# Antibody Fv mutants against coenzyme PQQ synthesis D

The target is coenzyme PQQ synthesis D from Thermoanaerobacterium: MRYKKNNYVFIRKENDEEYLLYNSKKNETLLMNDIGYIIFEFAIKYENLDDIIYNVCKFTGDDIDSAKYTIKNFIDELIDKEIIIKVEKYE

The starting Fv, numbered sequentially along each chain: VH: EVQLVESGGGLMRPGGSLKLSCAASGFTLSKYIMSWVRQTPEKRLEWVAYINRDGSNTYYADTEKGRFTISRDNAKNTLYLQLSSLKIEDTAMYYCVRTVLPELTLKYWGQGTSVTVSS VL: DIKMTQSPSSMYASLGERVTFTCKASQDVDGVLSWFQQRPGKSPKTLIYRASSLQDGVPSRFSGSGSGQDYSLTISSLEYEDMGVYFCLQILDFPLTFGGGTKLELK

Computed backbone of the complex, before any changes:
Amino acid sequence: MRYKKNNYVFIRKENDEEYLLYNSKKNETLLMNDIGYIIFEFAIKYENLDDIIYNVCKFTGDDIDSAKYTIKNFIDELIDKEIIIKVEKYE
Amino acid sequence: EVQLVESGGGLMRPGGSLKLSCAASGFTLSKYIMSWVRQTPEKRLEWVAYINRDGSNTYYADTEKGRFTISRDNAKNTLYLQLSSLKIEDTAMYYCVRTVLPELTLKYWGQGTSVTVSS
Amino acid sequence: DIKMTQSPSSMYASLGERVTFTCKASQDVDGVLSWFQQRPGKSPKTLIYRASSLQDGVPSRFSGSGSGQDYSLTISSLEYEDMGVYFCLQILDFPLTFGGGTKLELK
């Protein structure tokens, strides 16, 4: 299942630890940390949850079994808040 | 201001041991993945070791595996590298480095501490 | 292990010249590649991350490009302060591996 960034979401890096996301359609702001941002980036890049989890943990150095629930829950939050949206194939 | 200050280097004989320290300031060490990188007298850069944020996972270059131990004391904002069974080839300037996500790079480097191994 | 090859080991250029450094990986590193500058007597300093992104505080005359196995760093107009050694690094996979470096000297 592939996702893309919602076109109404704009991202600004505040510093090494903080990213400000603005959803212009909802007029909502979300602050995420560096790990949240890399989860977001990989959720767009990879097509399945296992690849997302593997690659996030490769760069954070976290154990996959320890981190997978947290990563999955954050991806679900990104979907729920419409930060990322499902890409549908057309024929 | 981010600063990394390495210490504990010196002159050693082969087979000796040293413990290097890296004092971090201007940031909270526990939020970051850290590495040690060394520069040989021939000016080659070599990655030595990597430690995740809470210290639960470590990775080592093959040439140092079993001889070096990376550790961190997040309460003291300090990174360590224990060097054991030193060889002449371990002669280098040792740098403490901070990895920055999501850039996926070694953004901040200390000034280094020198280790010389000679008989 | 992913081997990073930089050649030549040294080069000479004049002020104002366009200078290009190259770095070849033994396998695809997916753009997870950094460039570092080491001025004489100093610690390395990060110039470029993610193959092409300019690190904060780095002059715009520096740029990076490439993909897959082949990467380049370019100085559009050489300045005196650019003298030093330039290294590439892949951080895609362990062990992290640096190129051998290219020394830039002024004519």

Every structure and binding outcome described here comes from computational prediction rather than measurement.

## Arginine in place of VH Lys31, valine in place of VH Ile33

In CDR-H1 of the starting design, Lys31 forms a salt bridge with target Glu17, and Ile33 rests on target Thr60. The predicted affinity of the double mutant exceeds that of the start, making it the current lead.

Arg31 keeps the bridge and also lies against Glu17, while Val33 only grazes target Phe59 and Thr60. VL Asp93 gains a bridge to target Lys58, and VH Leu101 loses touch with target Asp34. The smaller valine may let the Fv seat differently, though either mutation could be responsible.

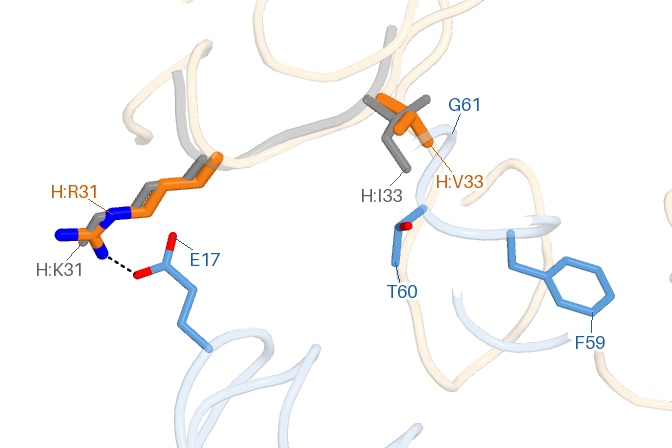
Arginine in place of VH Lys31 and valine in place of VH Ile33, with old side chains gray, new ones orange, and target Glu17, Phe59, Thr60 and Gly61 blue. Only one of the repeated predictions is pictured each time, with dashes for its possible hydrogen bonds; the description keeps to bonds found in a majority of the models.

## Valine in place of VL Arg50

Arg50, in CDR-L2, forms a salt bridge with Glu41 on a target helix. Basically, valine pushes predicted binding far below that of the current lead.

Val50 makes no lasting contact with the target. Short and nonpolar, it probably leaves the Glu41 carboxylate without a partner.

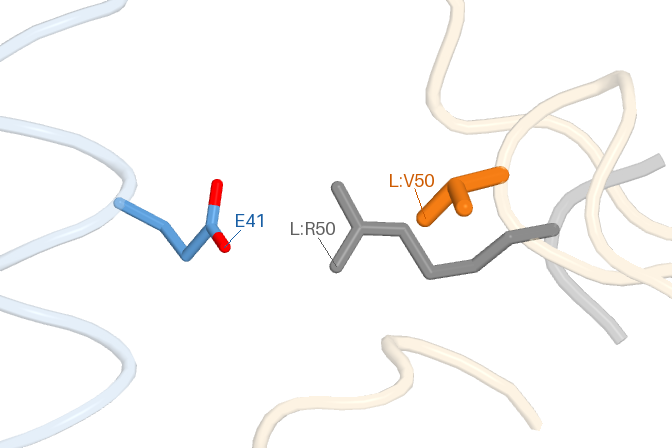
Valine in place of VL Arg50, with target Glu41.

## Asparagine in place of VL Arg50

A polar amide now replaces the same partner of target Glu41. Relative to the current lead, it is likely to be highly detrimental to binding.

No reliable bound structure emerges. Taken with the valine mutant, this suggests that the position needs arginine's reach, its charge or both.

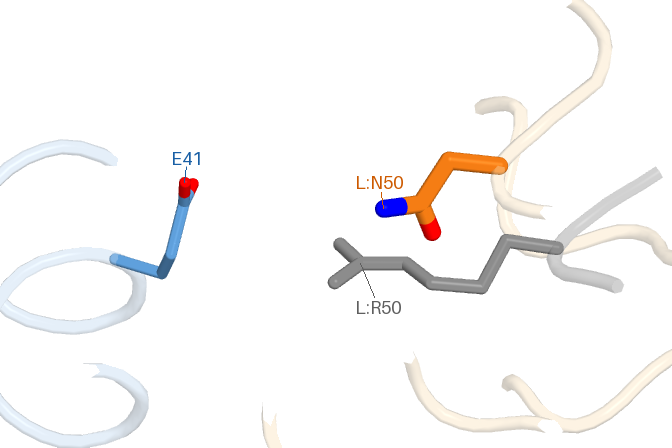
Asparagine in place of VL Arg50, with target Glu41.

## Histidine in place of VH Arg31, leucine in place of VH Asn52

Arg31 pairs with target Glu17. Asn52, in CDR-H2, lies against target Gly61 and hydrogen-bonds to its backbone. This mutant is predicted to bind far more weakly than the current lead.

Its placement is too uncertain to read contacts from. Leucine's side chain cannot hydrogen-bond and histidine is mostly uncharged, so either could contribute.

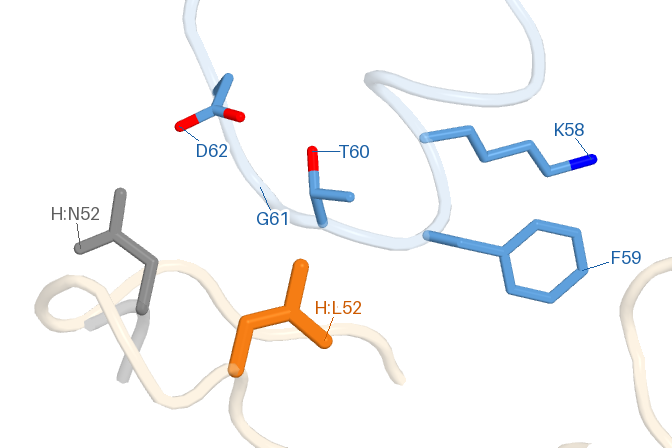
Leucine in place of VH Asn52, with target Lys58 through Asp62.

## Lysine in place of VH Arg53, tyrosine in place of VL Leu92

Arg53 leans on target Ile35 and bridges to target Asp62. Leu92, in CDR-L3, hydrogen-bonds through its backbone to target Lys58. Together the mutations greatly weaken predicted binding.

Lys53 stays on Ile35 but switches its bridge to target Asp34, while Tyr92 keeps the backbone bond. Despite some new contacts elsewhere, VL Asp93 loses target Lys58 and VH Tyr108 loses its hydrogen bond to target Asp16. The charge pairing may be less favorable overall.

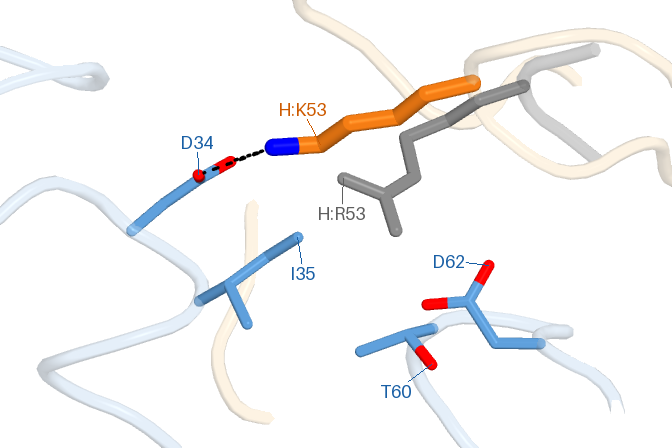
Lysine in place of VH Arg53, with target Asp34, Ile35, Thr60 and Asp62.

## Serine in place of VH Pro102

Pro102, in CDR-H3, sits against target Tyr19, Tyr37 and Ile38. The predicted affinity conferred by serine exceeds that of the current lead, and this mutant takes over.

Ser102 hydrogen-bonds to Tyr19 and nestles against both tyrosines and target Asp34. VH Asn52, Asn57 and Tyr59 also gain hydrogen bonds to the target's Gly61–Asp63 loop. A small hydroxyl seems to suit this partly polar site, and removing proline may free the backbone to adjust.

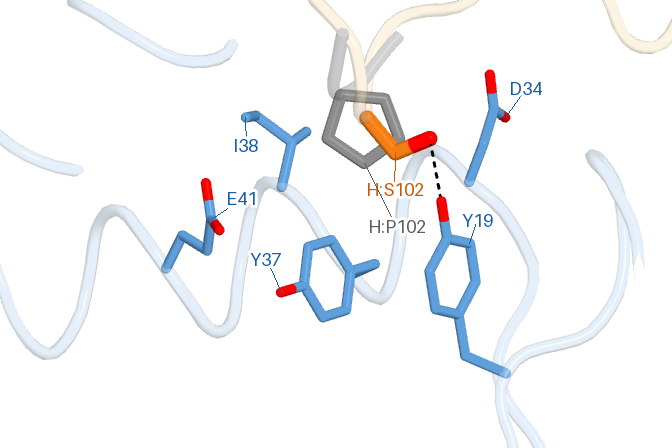
Serine in place of VH Pro102, with target Tyr19, Asp34, Tyr37 and Ile38.

## Lysine in place of VH Leu101

Leu101 fits against target Ile35, Phe59 and Thr60, and its backbone hydrogen-bonds to target Asp34. Lysine pushes predicted binding sharply downward from the current lead.

The complex cannot be modelled with confidence. A charged, flexible side chain is probably a poor match for this largely nonpolar patch.

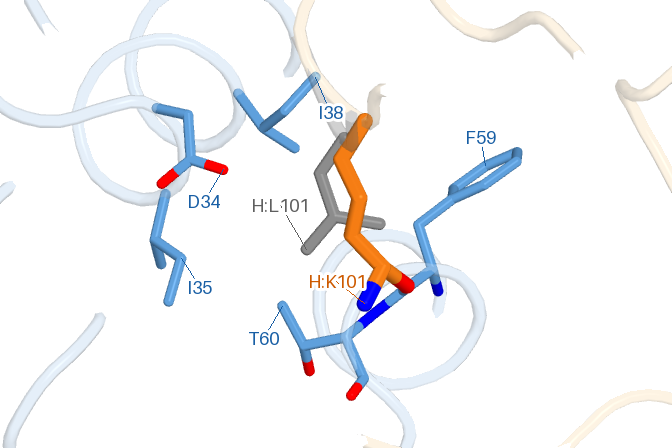
Lysine in place of VH Leu101, with target Asp34, Ile35, Ile38, Phe59 and Thr60.

## Lysine in place of VH Arg31, isoleucine in place of VH Val33

These mutations restore the starting CDR-H1. In the current lead, Arg31 only brushes target Glu17, and Val33 rests on target Thr60. The reversion is likely detrimental to binding.

Lys31 has no persistent contact, and Ile33 still touches Thr60. VH Tyr50 gains backbone hydrogen bonds to the target, but VH Leu101 loses Thr60 and VL Ile91 loses target Phe59. The larger isoleucine may disturb nearby packing.

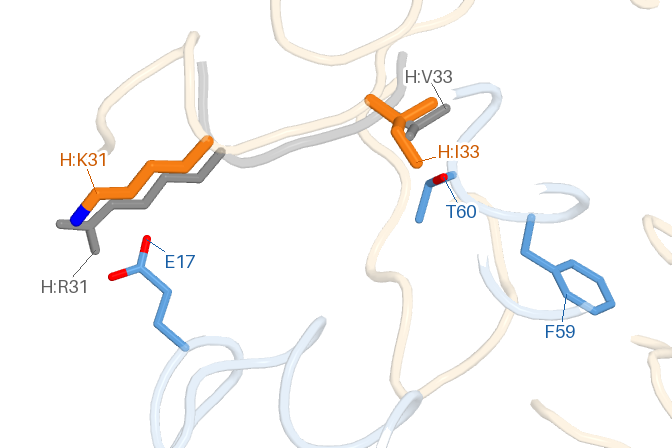
Isoleucine in place of VH Val33 and lysine in place of VH Arg31, with target Glu17, Phe59 and Thr60.

## Aspartate in place of VH Phe27, histidine in place of VH Tyr32

Phe27 has no regular contact with the target, while Tyr32 lies against target Glu17 and hydrogen-bonds to it. This mutant is predicted to bind about as strongly as the current lead, which stays.

His32 reproduces both interactions, so another polar ring appears adequate. Asp27 brings a negative charge near Glu17 with no evident net cost.

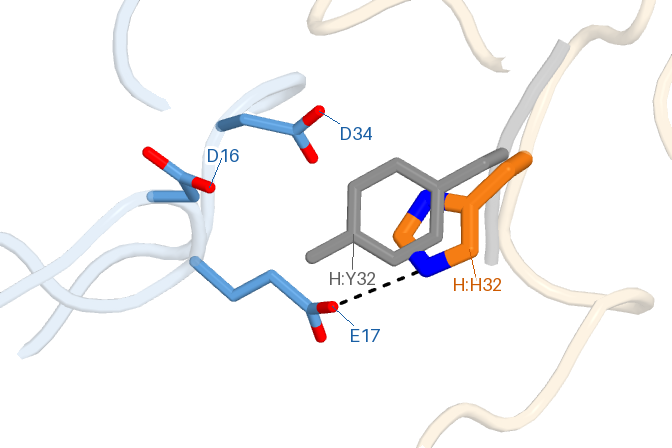
Histidine in place of VH Tyr32, with target Asp16, Glu17 and Asp34.

## Isoleucine in place of VH Phe27, phenylalanine in place of VH Leu104

Phe27 stands clear of the target, whereas Leu104, in CDR-H3, packs against target Ile38 and Phe59. The pair weakens predicted binding by a wide margin.

Ile27 also stands clear. Phe104 keeps Phe59 but trades Ile38 for target Phe42. VH Leu101 loses its bond to target Asp34, VH Ser102 loses target Tyr37, and VL Val32 loses Phe59. The ring may displace its neighbors, though an indirect effect of Ile27 remains possible.

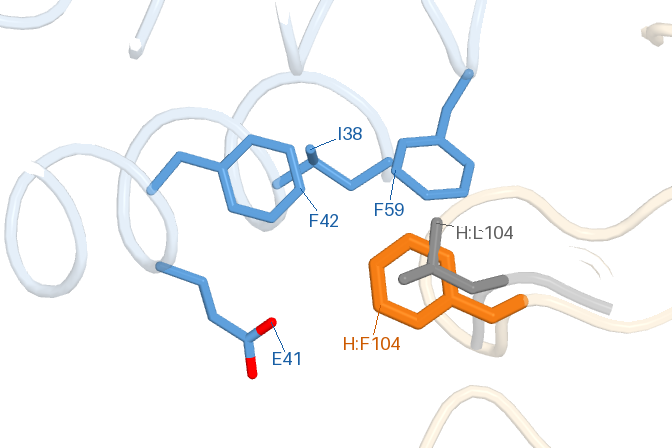
Phenylalanine in place of VH Leu104, with target Ile38, Glu41, Phe42 and Phe59.

## Tyrosine in place of VH Ser102

Ser102 hydrogen-bonds to target Tyr19 and also touches target Asp34 and Tyr37. The predicted affinity conferred by tyrosine trails that of the current lead by a long way.

Tyr102 touches both target tyrosines and target Lys13, but the hydrogen bond is gone. VH Leu101 loses its backbone bond to Asp34, and VH Leu104 leaves target Ile38. The bulky ring probably keeps CDR-H3 from settling.

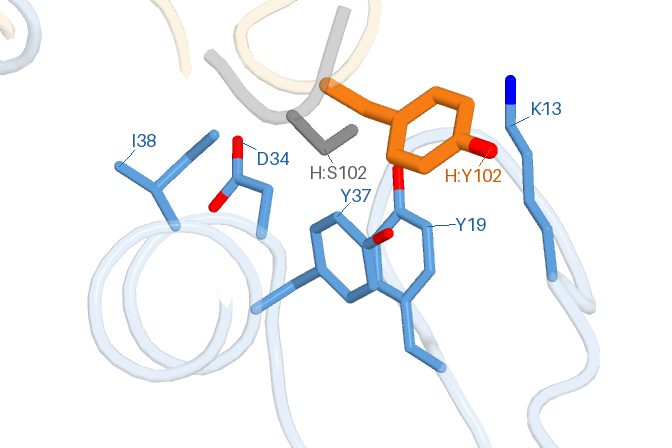
Tyrosine in place of VH Ser102, with target Lys13, Tyr19, Asp34, Tyr37 and Ile38.

## Asparagine in place of VH Arg31

Arg31 makes only glancing contact with target Glu17. Basically, asparagine leaves predicted binding where it is, and the current lead stands.

Asn31 is equally marginal, and VH Ser102 shifts from packing against target Asp34 to hydrogen-bonding with it. Positive charge at VH position 31 seems dispensable in this lead, which hints that valine mattered more in the earlier mutations at positions 31 and 33.

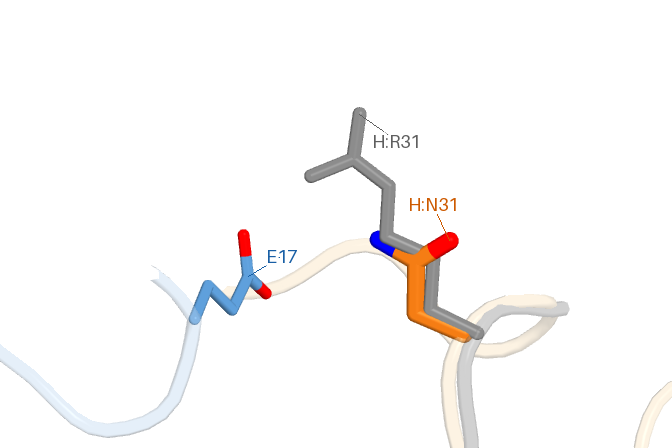
Asparagine in place of VH Arg31, with target Glu17.

## Asparagine in place of VH Arg53, phenylalanine in place of VH Leu101

Arg53 contacts target Ile35 and Asp62, and Leu101 fills the patch of target Ile35, Phe59 and Thr60. Relative to the current lead, the combination is likely very detrimental to binding.

Asn53 leaves Ile35 and scarcely reaches Asp62, with no salt bridge. Phe101 keeps leucine's contacts and also presses on target Asp34. The missing bridge is a plausible cause, but so is crowding by the ring.

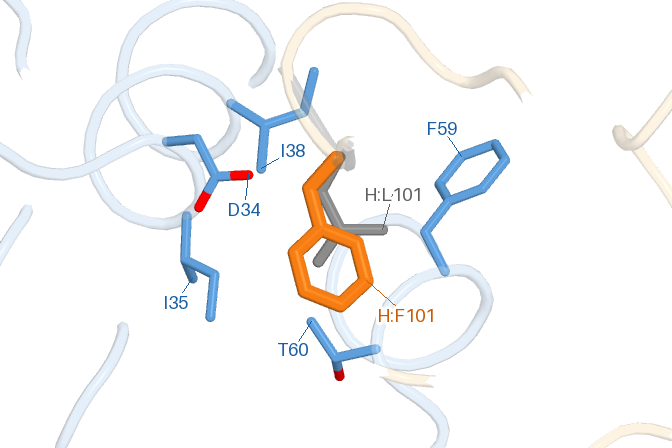
Phenylalanine in place of VH Leu101, with target Asp34, Ile35, Ile38, Phe59 and Thr60.

## Glutamine in place of VH Glu103, isoleucine in place of VL Leu92

Glu103 bridges to target Lys13 but sits near the like-charged target Asp16. Leu92 bonds to target Lys58 through its backbone. This mutant is expected to bind about as strongly as the current lead and is not carried forward.

Gln103 hardly reaches Lys13 or Asp16, and Ile92 keeps the backbone bond. VL Asp56 picks up both the attraction to Lys13 and the repulsion from Asp16, which may preserve the balance.

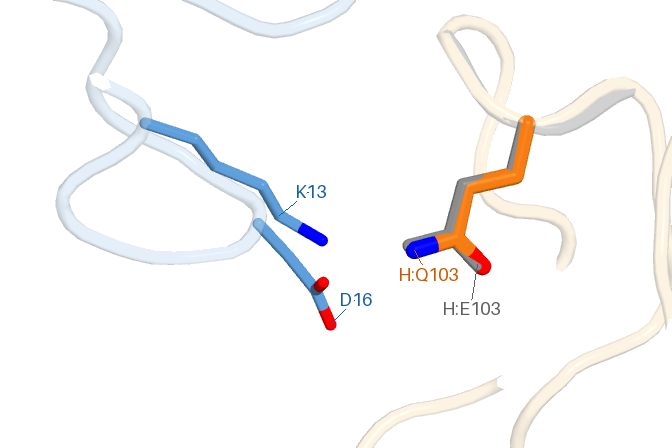
Glutamine in place of VH Glu103, with target Lys13 and Asp16.

## Tyrosine in place of VH Leu101, arginine in place of VH Tyr108

Leu101 lies on target Ile35, Phe59 and Thr60, while Tyr108 touches and hydrogen-bonds to target Asp16. These mutations substantially weaken predicted binding.

Arg108 forms a salt bridge with Asp16. Tyr101 gains packing against target Asp34 and Ile38 but leaves Phe59, and VH Tyr59 loses target Gly61. Every replacement for Leu101 appears in a much poorer mutant, suggesting a preference for leucine's shape, although neither aromatic is tested alone.

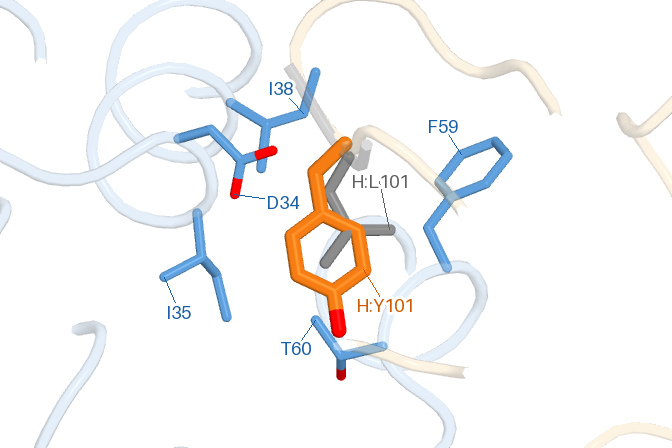
Tyrosine in place of VH Leu101, with target Asp34, Ile35, Ile38, Phe59 and Thr60.

## Lysine in place of VH Val100, tyrosine in place of VL Leu96

Val100, in CDR-H3, rests against target Asp16. Leu96, in CDR-L3, has no stable target contact. The predicted affinity conferred by the pair exceeds that of the current lead, and both are carried forward.

Lys100 stays against Asp16, hydrogen-bonds to its backbone and bridges to target Asp34. Tyr96 remains off the target. VH Tyr50 gains backbone bonds to target Thr60 and Gly61, while VH Asn52 and Asn57 lose their bonds to target Asp62 and Asp63. A positive charge between two aspartates is an appealing explanation, but Tyr96 could help indirectly.

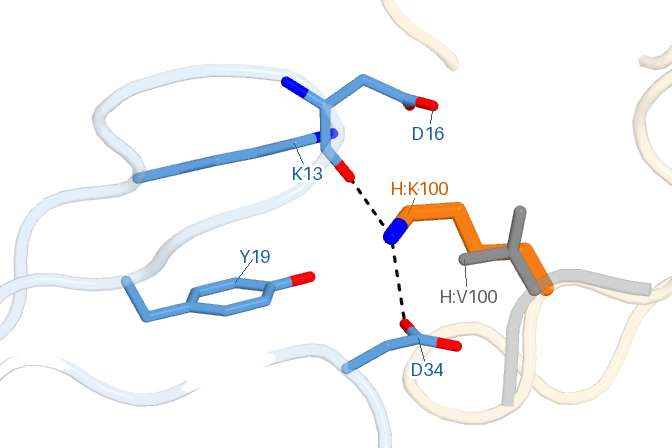
Lysine in place of VH Val100, with target Lys13, Asp16, Tyr19 and Asp34.

## Arginine in place of VH Tyr32, tyrosine in place of VL Leu92

Tyr32 hydrogen-bonds to target Glu17, and the Leu92 backbone to target Lys58. The pair moves predicted binding little either way, so the current lead remains.

Arg32 meets Glu17 with a salt bridge, apparently to no net advantage. Tyr92 keeps a bond that needs no particular side chain. Its tolerance here casts suspicion on VH Lys53 in the earlier mutant containing both.

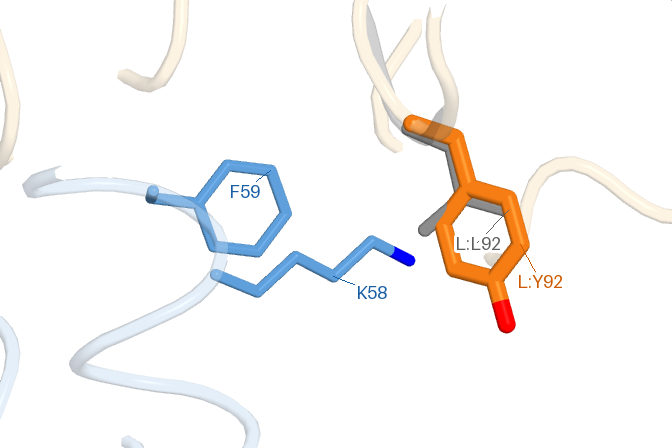
Tyrosine in place of VL Leu92, with target Lys58 and Phe59.

## Histidine in place of VH Val33, serine in place of VH Leu104

Val33 touches target Thr60, and Leu104 covers target Ile38 and Phe59. Relative to the current lead, these mutations are likely detrimental to binding.

His33 contacts target Ile35 instead, and Ser104 falls out of contact. VH Tyr50 loses its bonds to the backbone of target Phe59 and Gly61. Both lost nonpolar packing and added bulk at position 33 may contribute.

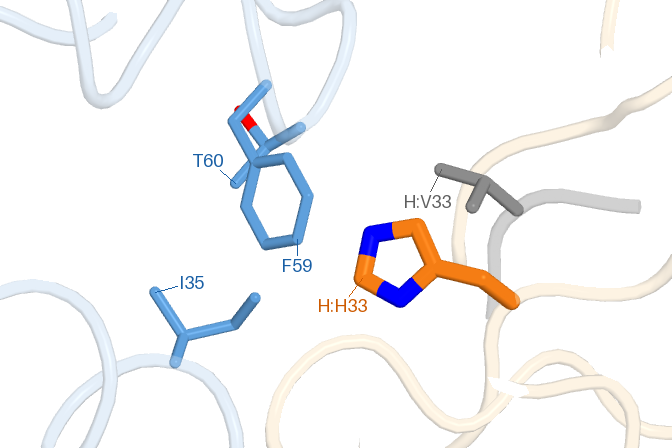
Histidine in place of VH Val33, with target Ile35, Phe59 and Thr60.

## The final design and what the target favors

The best design overall carries VH Arg31, Val33, Lys100 and Ser102 with VL Tyr96. It is predicted to bind far better than the start, with a confidently modelled interface.

Final sequence: VH: EVQLVESGGGLMRPGGSLKLSCAASGFTLSRYVMSWVRQTPEKRLEWVAYINRDGSNTYYADTEKGRFTISRDNAKNTLYLQLSSLKIEDTAMYYCVRTKLSELTLKYWGQGTSVTVSS VL: DIKMTQSPSSMYASLGERVTFTCKASQDVDGVLSWFQQRPGKSPKTLIYRASSLQDGVPSRFSGSGSGQDYSLTISSLEYEDMGVYFCLQILDFPYTFGGGTKLELK

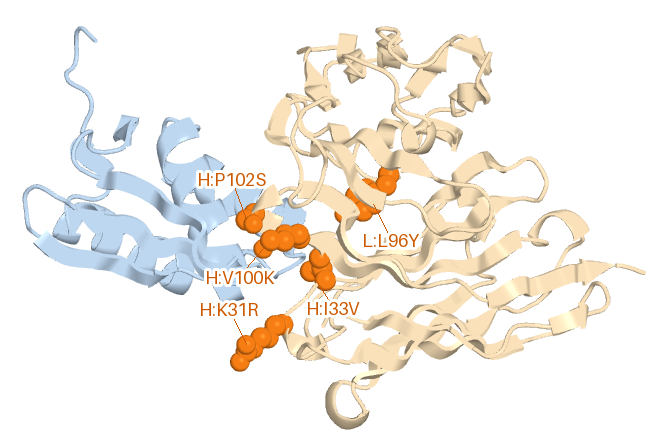
The final complex, with the target pale blue, the binder pale orange and side chains that differ from the start as orange spheres.

The predictions favor a closely fitted CDR-H3: leucines at VH 101 and 104 on the patch around target Ile35, Ile38 and Phe59, and a small hydroxyl at VH 102 beside target Tyr19 and Asp34. Nearby, they favor a compact valine at VH 33 and keep VH Tyr50, Asn52 and Asn57 hydrogen-bonded to the backbone around target Gly61.

Long, positive side chains suit the surrounding acids. The clearest case is VL Arg50 opposite target Glu41. VH Arg53 opposite target Asp62 and VH Lys100 between target Asp16 and Asp34 are supported only by double mutants. VH 31, 32 and 103 and VL 92 appear more tolerant.

The predictions argue against shortening and neutralizing VL Arg50, placing a charge at VH 101 or putting a large ring at VH 102. With less certainty, they also disfavor aromatics at VH 101 and 104, serine at VH 104 and extra bulk at VH 33.